Substitutions in a minibinder against an HxlR family regulator

The target is an HxlR family transcriptional regulator from Actinomycetes.

Target sequence: MGNQTETHVPDPAPAGAGPRRDWDVRLVPDERGRTRRPEPDCPVEIALTAVSGRWTTLVLRELAHEAHSFGELRGRLPEISAKVLAERLRTLEERGLVNRERLRGFPVRTRYRLTAAGRAVRPLLVELYRTGLAIDAARDGAEPVG

Starting binder sequence: NKLSEEEKLKLLEEIFDDNLDLFKEVLLEFFEEDNGDDDEEISDEELDKLAHFHFPDFVAMVFDGMISLADAKKNPKKSFNEFKEYLKSI

In silico complex, binder last:
């Protein structure tokens, strides 16, 4: 093991760039995440926005399984108010994560379905659950290794 | 019932535009009759967006014959209340 490799100090161009070590490339893979405030085009901010708002992850979870009507979503989430569900569906549609489909027939029915962008949220939902378990375990005094 | 689908849609759009505040009021009544776990208030701007979001569903009910076009023209409040009752049933 030589120390012939020069020690490299990252350029301090951005104020508050963090510690003297290089960025953790798994947390900050590229320049879009090297921000000093929540920038809308930061991939982390895009993901956080996609799941923001009470009930949103639950609505996304139900739609990740299959398309649903408004009433079906209320049946699966019986404590959500009609107001909150309507607002969340409208917002998810505005964000391009959900499409509204009109099924022909009598009576006419409307279903909500994840777009491709909406389906991209699924891995985050899985990881949110796993992280919640880890947080709970750590707070309950369970001592994970390392 | 002699109107084409295009003529019906144009008439319904005119009825909606002329009665937007009433449609918003009826929609708000629907939301307020529901006592779910809800501590959020809805702004007038969001209610306006929700009204436009739900108007196509009202149109579909008229085309489907669940709501009378003649009633929508003559008595929009009655028709909007019928739409509200449909929302409660789904």
């Amino acid at each position: 093991m030589g120390n012939q490799t020069e020690t490299h100090v990252p350029d301090p161009a951005p104020a508050g760039a963090g510690p003297r070590r290089d960025w953790d490339v798994r947390l900050v893979p590229d320049e879009r995440g090297r921000t000093r405030r929540p920038e809308p085009d930061c991939p982390v901010e895009i993901a956080l926005t996609a799941v923001s708002g009470r009930w949103t992850t639950l609505v996304l979870r139900e739609l990740a399984h299959e398309a649903h009507s408004f009433g079906e979503l209320r049946g699966r989430l019986p404590e959500i108010s009609a107001k909150v569900l309507a607002e969340r569906l409208r917002t998810l549609e505005e964000r391009g994560l959900v499409n509204r489909e009109r099924l022909r027939g009598f009576p006419v029915r409307t279903r909500y379905r994840l777009t491709a962008a909406g389906r991209a949220v699924r891995p985050l939902l899985v990881e949110l659950y796993r992280t919640g378990l880890a947080i709970d375990a750590a707070r309950d005094g369970a001592e994970p290794v390392g | 019932n002699k109107l084409s689908e295009e003529e019906k849609l144009k008439l319904l759009e005119e009825i909606f535009d002329d009665n937007l505040d009433l449609f918003k009021e009826v929609l708000l009544e629907f939301f307020e009759e529901d006592n779910g776990d809800d501590d959020e208030e809805i702004s007038d701007e969001e209610l306006d967006k929700l009204a436009h979001f739900h108007f196509p569903d009202f149109v579909a009910m008229v085309f489907d014959g669940m709501i009378s076009l003649a009633d929508a023209k003559k008595n929009p409040k009655k028709s909007f209340n019928e739409f509200k009752e449909y929302l409660k049933s789904i």

Every structure and every change in binding described here comes from computation rather than measurement.

What is the binder substitution M66->I likely to do to binding?

Prediction: Likely nothing much. In a binder loop, M66 rests against the target's P107, and isoleucine reaches both P107 and F106. Elsewhere, the binder's D34 and I90 lose hydrogen bonds to the target's backbone, which may offset the added nonpolar contact. The starting design remains the best design so far.

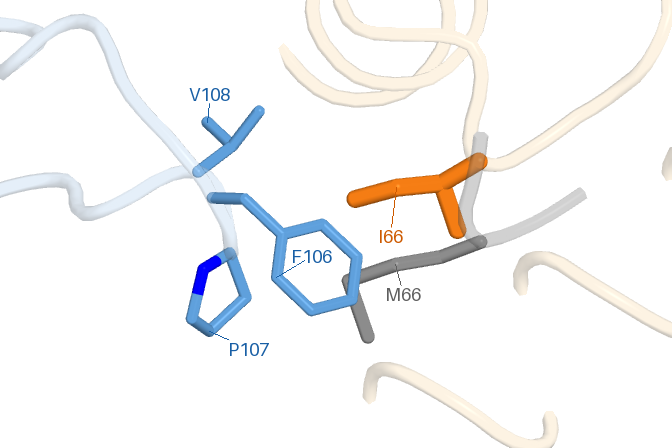
M66->I beside the target's F106, P107 and V108, with the old side chain gray, the new one orange and target residues blue. These views use one predicted model apiece and draw its polar contacts as dashes; only those that persist from model to model count as bonds in the text.

Are F31->V and D34->E likely to make the binder stickier toward the target?

Prediction: No, likely less sticky. F31, in the binder's first helix, covers the target's A82, K83 and A86, while the binder's loop residue D34 forms a salt bridge with target R74. The mutant cannot be placed reliably on the target. Valine may be too small to replace the ring, but the longer acid could also contribute.

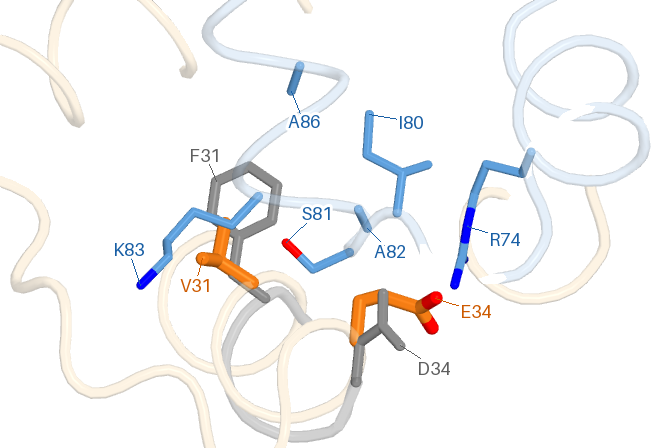
F31->V and D34->E, laid onto the earlier design's pose, near the target's R74, A82, K83 and A86.

Is D38->Y likely to be harmful to binding?

Prediction: Yes, likely harmful. The binder's loop residue D38 hydrogen-bonds to the target's S81 and lies against its V84. No dependable binding arrangement emerges with tyrosine, which suggests that a bulky ring is a poor replacement for a short polar side chain here.

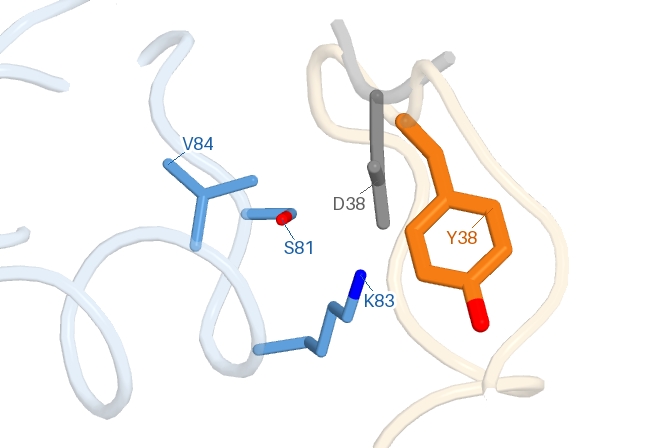
D38->Y with the target's S81, K83 and V84.

Does binding survive F31->D and H54->I intact?

Prediction: No, it is expected to weaken. The binder's F31 ring gives way to a charge beside the target's A82 and A86, and burying a charge is usually costly. H54, in the binder's second helix, only grazes target A86 and R100 beforehand. The mutant's placement is uncertain, and the two effects cannot be separated.

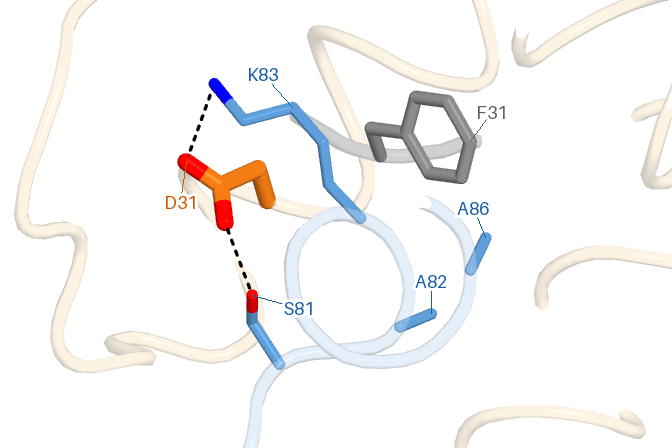
F31->D beside the target's S81, A82, K83 and A86.

Do E46->K and D57->Y improve complementarity at the interface?

Prediction: No, modelled binding worsens. On the binder's second helix, E46 sits near the target's like-charged E87 but pairs with its R90, and D57 brushes target R100 and T110. Removing both acids may be unfavorable opposite these arginines, although there is no trustworthy model of the mutant complex to confirm it.

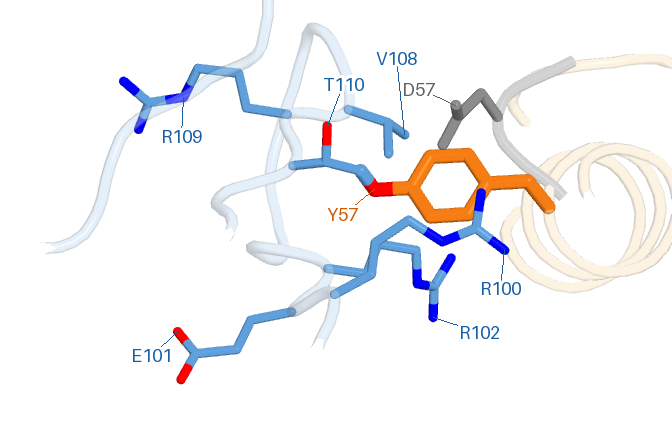
D57->Y near the target's R100, R102 and T110.

How do D37->Y and P56->Y change affinity for the target?

Prediction: They probably leave it about the same. In the binder's loop, Y37 keeps the backbone hydrogen bond to target E79, removes a close pairing of negative charges and meets target W55. Binder position 56 stays at the fringe, near target R100, and binder I90 loses its backbone bond to target G71. Neither substitution is carried forward.

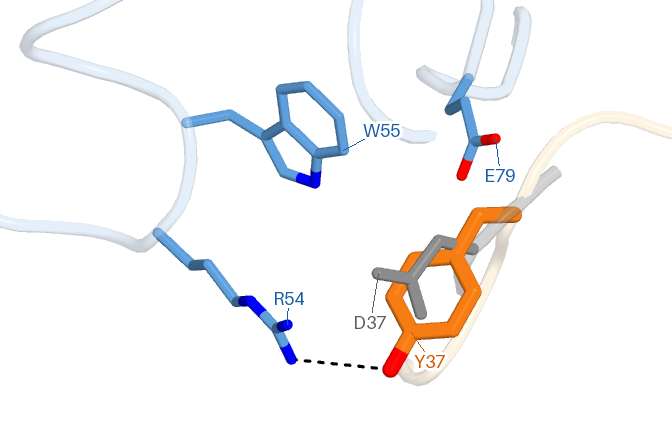
D37->Y with the target's R54, W55 and E79.

What are G36->N and L50->Y likely to do to binding?

Prediction: Likely diminish it. The binder's loop residue G36 only skims the target's E79 and S81, whereas L50, on the binder's second helix, nestles against target A86 and R90. The mutant finds no convincing position on the target. Either lost glycine flexibility or added bulk at position 50 could be responsible.

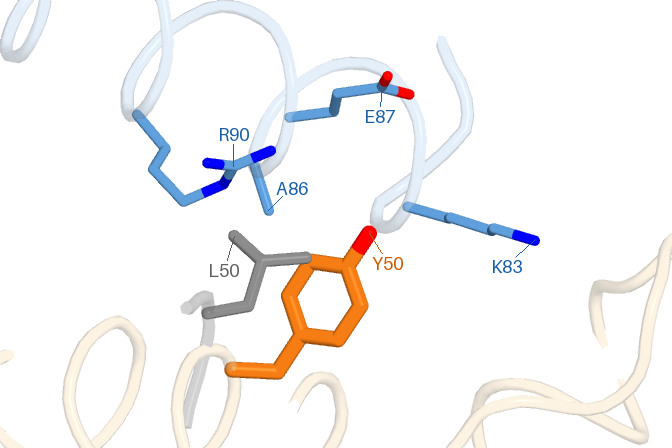
L50->Y in the double mutant, with the target's K83, A86, E87 and R90.

Is L50->Y alone likely to make the binder stickier?

Prediction: No, likely less sticky. Even with the binder's G36 retained, the complex is poorly defined, so this substitution is enough to do harm. Leucine seems to fit the space against the target's A86 and R90 better than the larger, more rigid tyrosine.

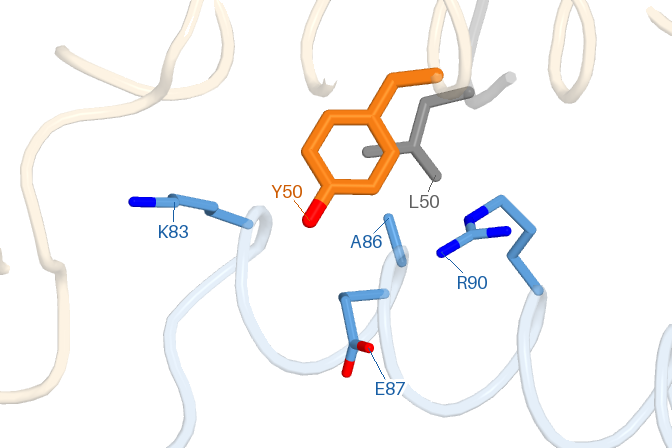
L50->Y alone, with the target's K83, A86, E87 and R90.

Is E46->D likely to be harmful to binding?

Prediction: No, likely neutral. The shorter acid loses touch with the target's E87 and R90, giving up a repulsion and a salt bridge together, and the two may roughly cancel. The binder's L50 picks up contact with target E87. The starting design is still the best design so far.

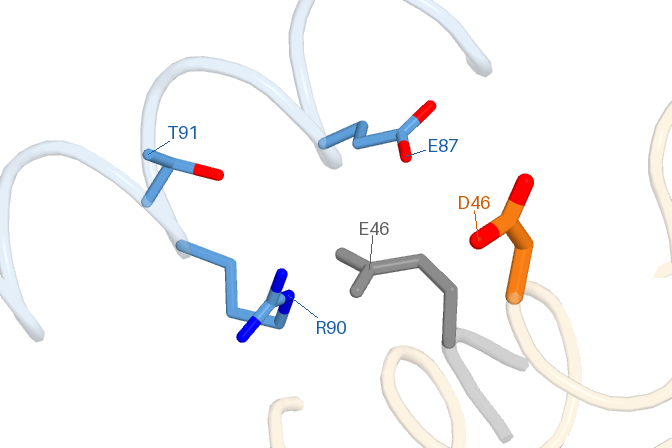
E46->D near the target's E87, R90 and T91.

Does binding survive F31->K and D64->K intact?

Prediction: No, it likely weakens. Beforehand, binder F31 covers target A82, K83 and A86, and binder D64, in the second helix, hydrogen-bonds to the backbone of target V108. The new contacts cannot be read with confidence. Every mutant lacking F31 has fared worse, which points to a need for the ring, though each carries a second substitution.

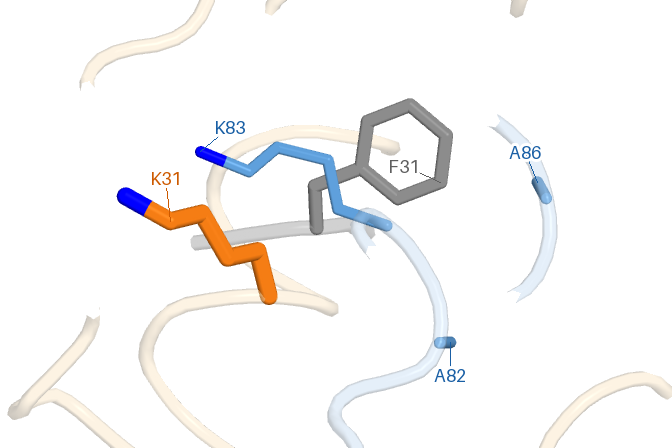
F31->K beside the target's A82, K83 and A86.

Does H54->F improve complementarity at the interface?

Prediction: Yes, computed binding improves greatly. Where the binder's histidine hardly reaches the target's A86 and R100, phenylalanine settles against A86. A fully nonpolar ring probably suits that alanine's methyl group better, extending the hydrophobic patch made by binder F31 and L50. This mutant becomes the best design so far, and H54->F is carried forward.

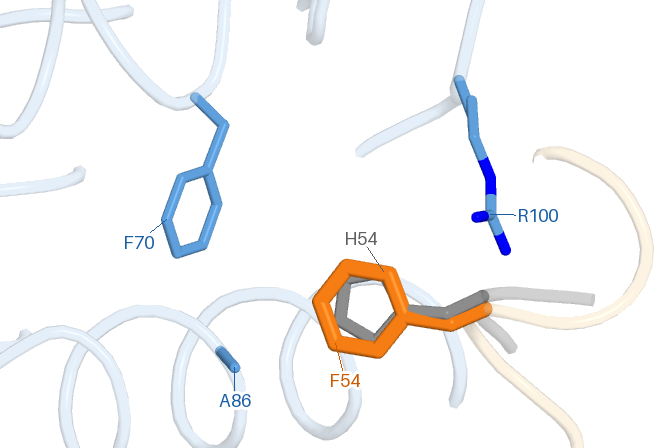
H54->F with the target's F70, A86 and R100.

How does F30->L change affinity for the target?

Prediction: It probably lowers it. In the best design so far, F30 on the binder's first helix touches the target's F70 and A82, but leucine reaches only A82. Binder F54 gains contact with target F70, apparently without making up for the lost aromatic pairing. F30 stays.

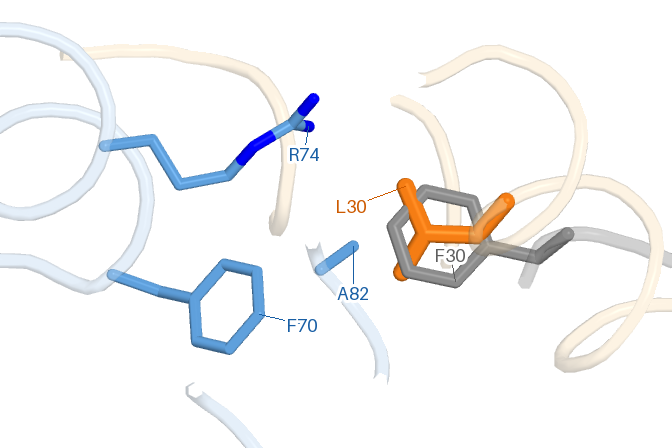
F30->L beside the target's F70, R74 and A82.

What are D37->W and K49->W likely to do to binding?

Prediction: Likely diminish it sharply. Binder D37 at this stage forms a salt bridge with target R54, which tryptophan trades for packing against target R54 and W55. On the binder's second helix, K49 lies against target R90, while W49 spreads across target A86, E87 and R90.

The binder shifts as a whole: its F53 and F54 gain contacts, but its F31 leaves target A86 and its D34 stops resting on target S81 and A82. The large rings may push the binder out of a better fit, though neither can be blamed alone.

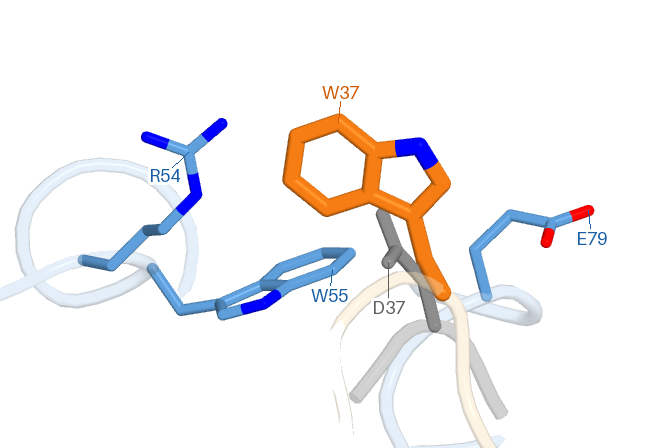
D37->W with the target's R54, W55 and E79.

Are D64->S and I90->Q likely to make the binder stickier toward the target?

Prediction: Yes, likely stickier. At the binder's C terminus, I90 makes only glancing contact around target G71, whereas Q90 forms a backbone hydrogen bond with target S69. Binder S64 gives up the aspartate's salt bridge to target R104 and merely brushes target F106 and V108. Binder D34 also loses its hold on target S81 and A82, so the contacts do not readily explain the gain. Both substitutions join the best design so far.

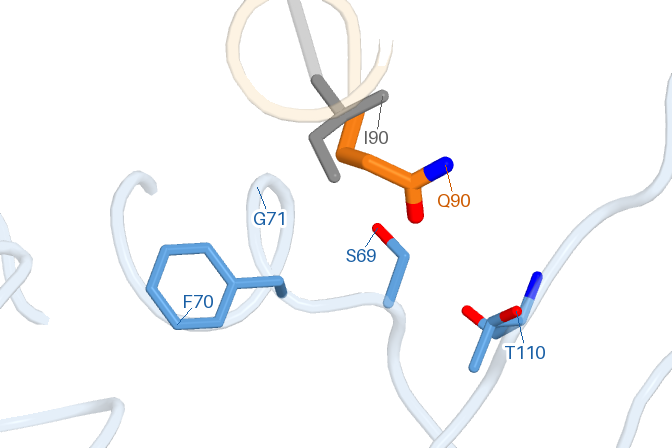
I90->Q near the target's S69, F70, G71 and T110.

Are F54->M and Y86->R likely to be harmful to binding?

Prediction: Yes, likely harmful. Binder M54 only skims the target's F70 and A86, where the ring sat against A86. In the binder's fourth helix, Y86 hydrogen-bonds to the backbone of target V108, and arginine finds no lasting partner. Contacts around target R100 and R102 also rearrange. Losing either ring could explain the decline, and both are retained.

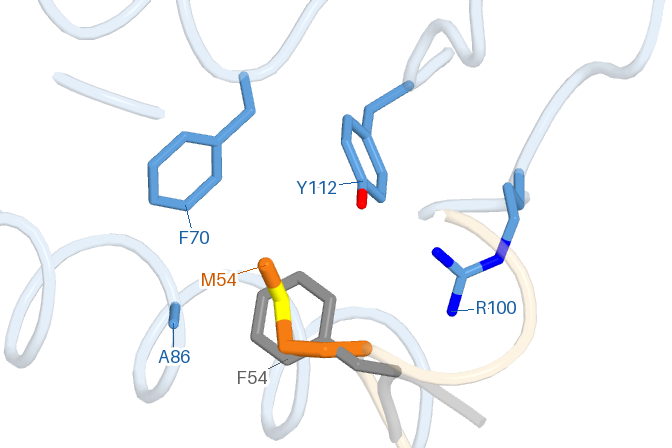
F54->M with the target's F70, A86, R100 and Y112.

Does binding survive M66->Q and A70->E intact?

Prediction: Yes, it is expected to stay about the same. Like methionine, binder Q66 lies along the target's F106, P107 and V108, and it adds a hydrogen bond to the V108 backbone. That bond may only repay the cost of taking a polar group out of water. Position 70, in the binder's third helix, makes no stable contact either way. Neither substitution is kept.

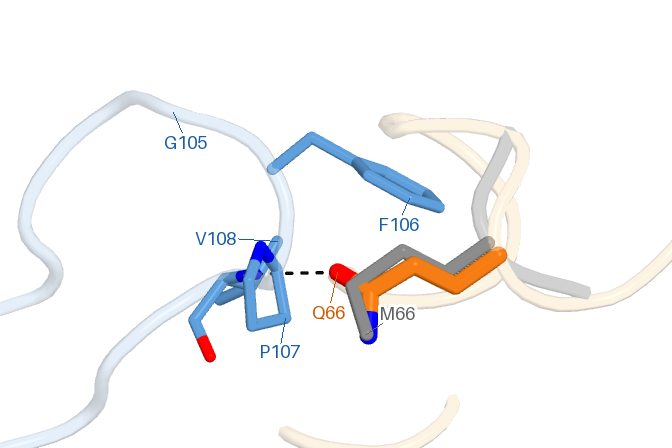
M66->Q beside the target's G105, F106, P107 and V108.

Does F53->E improve complementarity at the interface?

Prediction: No, modelled binding becomes far worse. F53, on the binder's second helix, sits among the target's L89, R90, E93, R100 and Y112. With glutamate, no credible complex emerges. Despite the nearby arginines, this site probably needs a broad nonpolar surface, and an acid would also bring negative charge close to target E93.

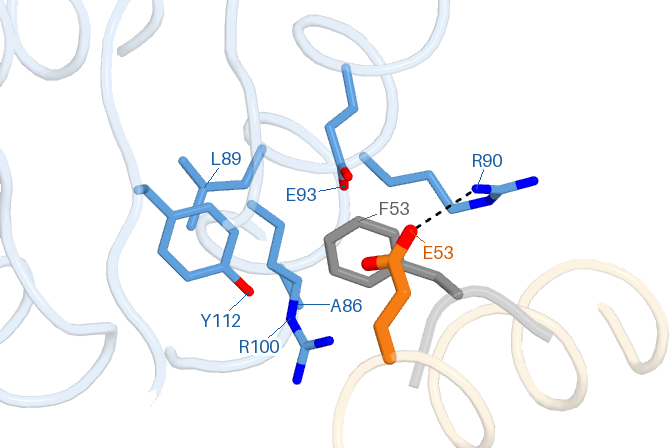
F53->E among the target's L89, R90, E93, R100 and Y112.

How does D37->K change affinity for the target?

Prediction: It probably raises it. In the best design so far, binder D37 has no persistent contact. Lysine lies against the target's E79 and restores the hydrogen bond between their backbones. Nearby, binder D38 switches its salt bridge from target K83 to R54, while binder D34 and E40 gain contact with target A82 and V84, respectively. A positive charge may help this acidic loop settle beside E79, although the lysine forms no salt bridge with it. The substitution is kept.

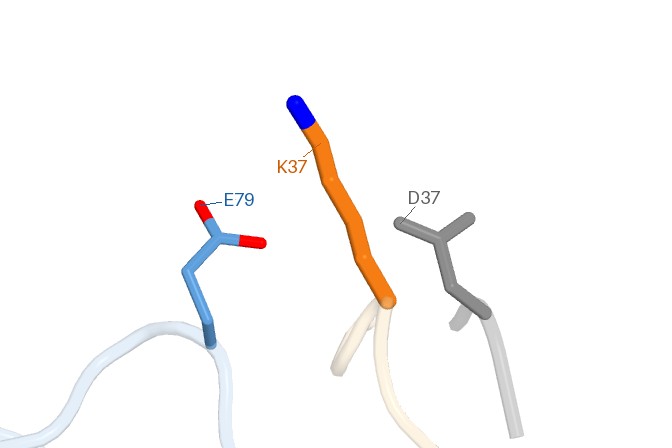
D37->K beside the target's E79.

The best design overall carries D37->K, H54->F, D64->S and I90->Q. It is predicted to bind far better than the starting design, and its interface is modelled with confidence.

Final binder sequence: NKLSEEEKLKLLEEIFDDNLDLFKEVLLEFFEEDNGKDDEEISDEELDKLAHFFFPDFVAMVFSGMISLADAKKNPKKSFNEFKEYLKSQ

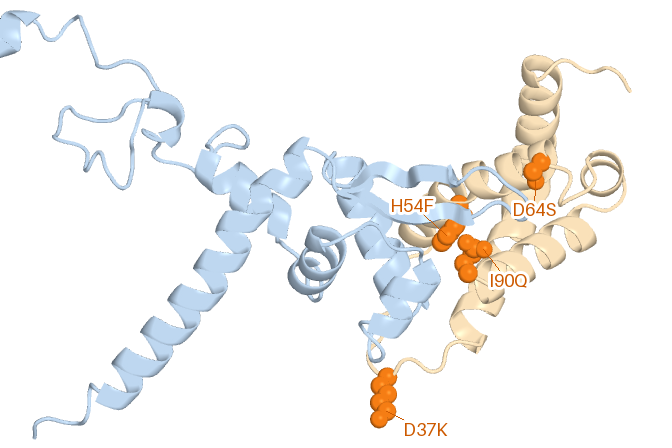
The whole final complex, with the target pale blue, the binder pale orange and the side chains that differ from the start as orange spheres.

What does this target want from a binder?

The predictions favor a nonpolar face against the target helix that carries A82, A86 and R90. On the binder, that means phenylalanine at 30, 53 and 54 and leucine at 50, each supported by a single substitution. F53 is especially costly to replace with an acid, and F54 brings the largest gain. Phenylalanine also appears preferable at 31, though that evidence comes only from double mutants.

Around this core, the predictions favor polar partners. In the final model, binder D34, D38, D39 and E40 pair with target R74, R54, K83 and R88, respectively, and binder D57 pairs with target R100 and R102. Binder position 37, facing target E79, does better with lysine than with aspartate. Binder S64 and Q90 help as a pair, while binder M66 and Y86 meet the target loop around V108, with isoleucine or glutamine tolerated at 66.

The substitutions to avoid in the binder are those that shrink or charge the core rings, put tyrosine at 38 or 50, or place tryptophans at 37 and 49 together. Added contact alone does not reliably improve predicted binding, particularly when it disturbs the fit elsewhere.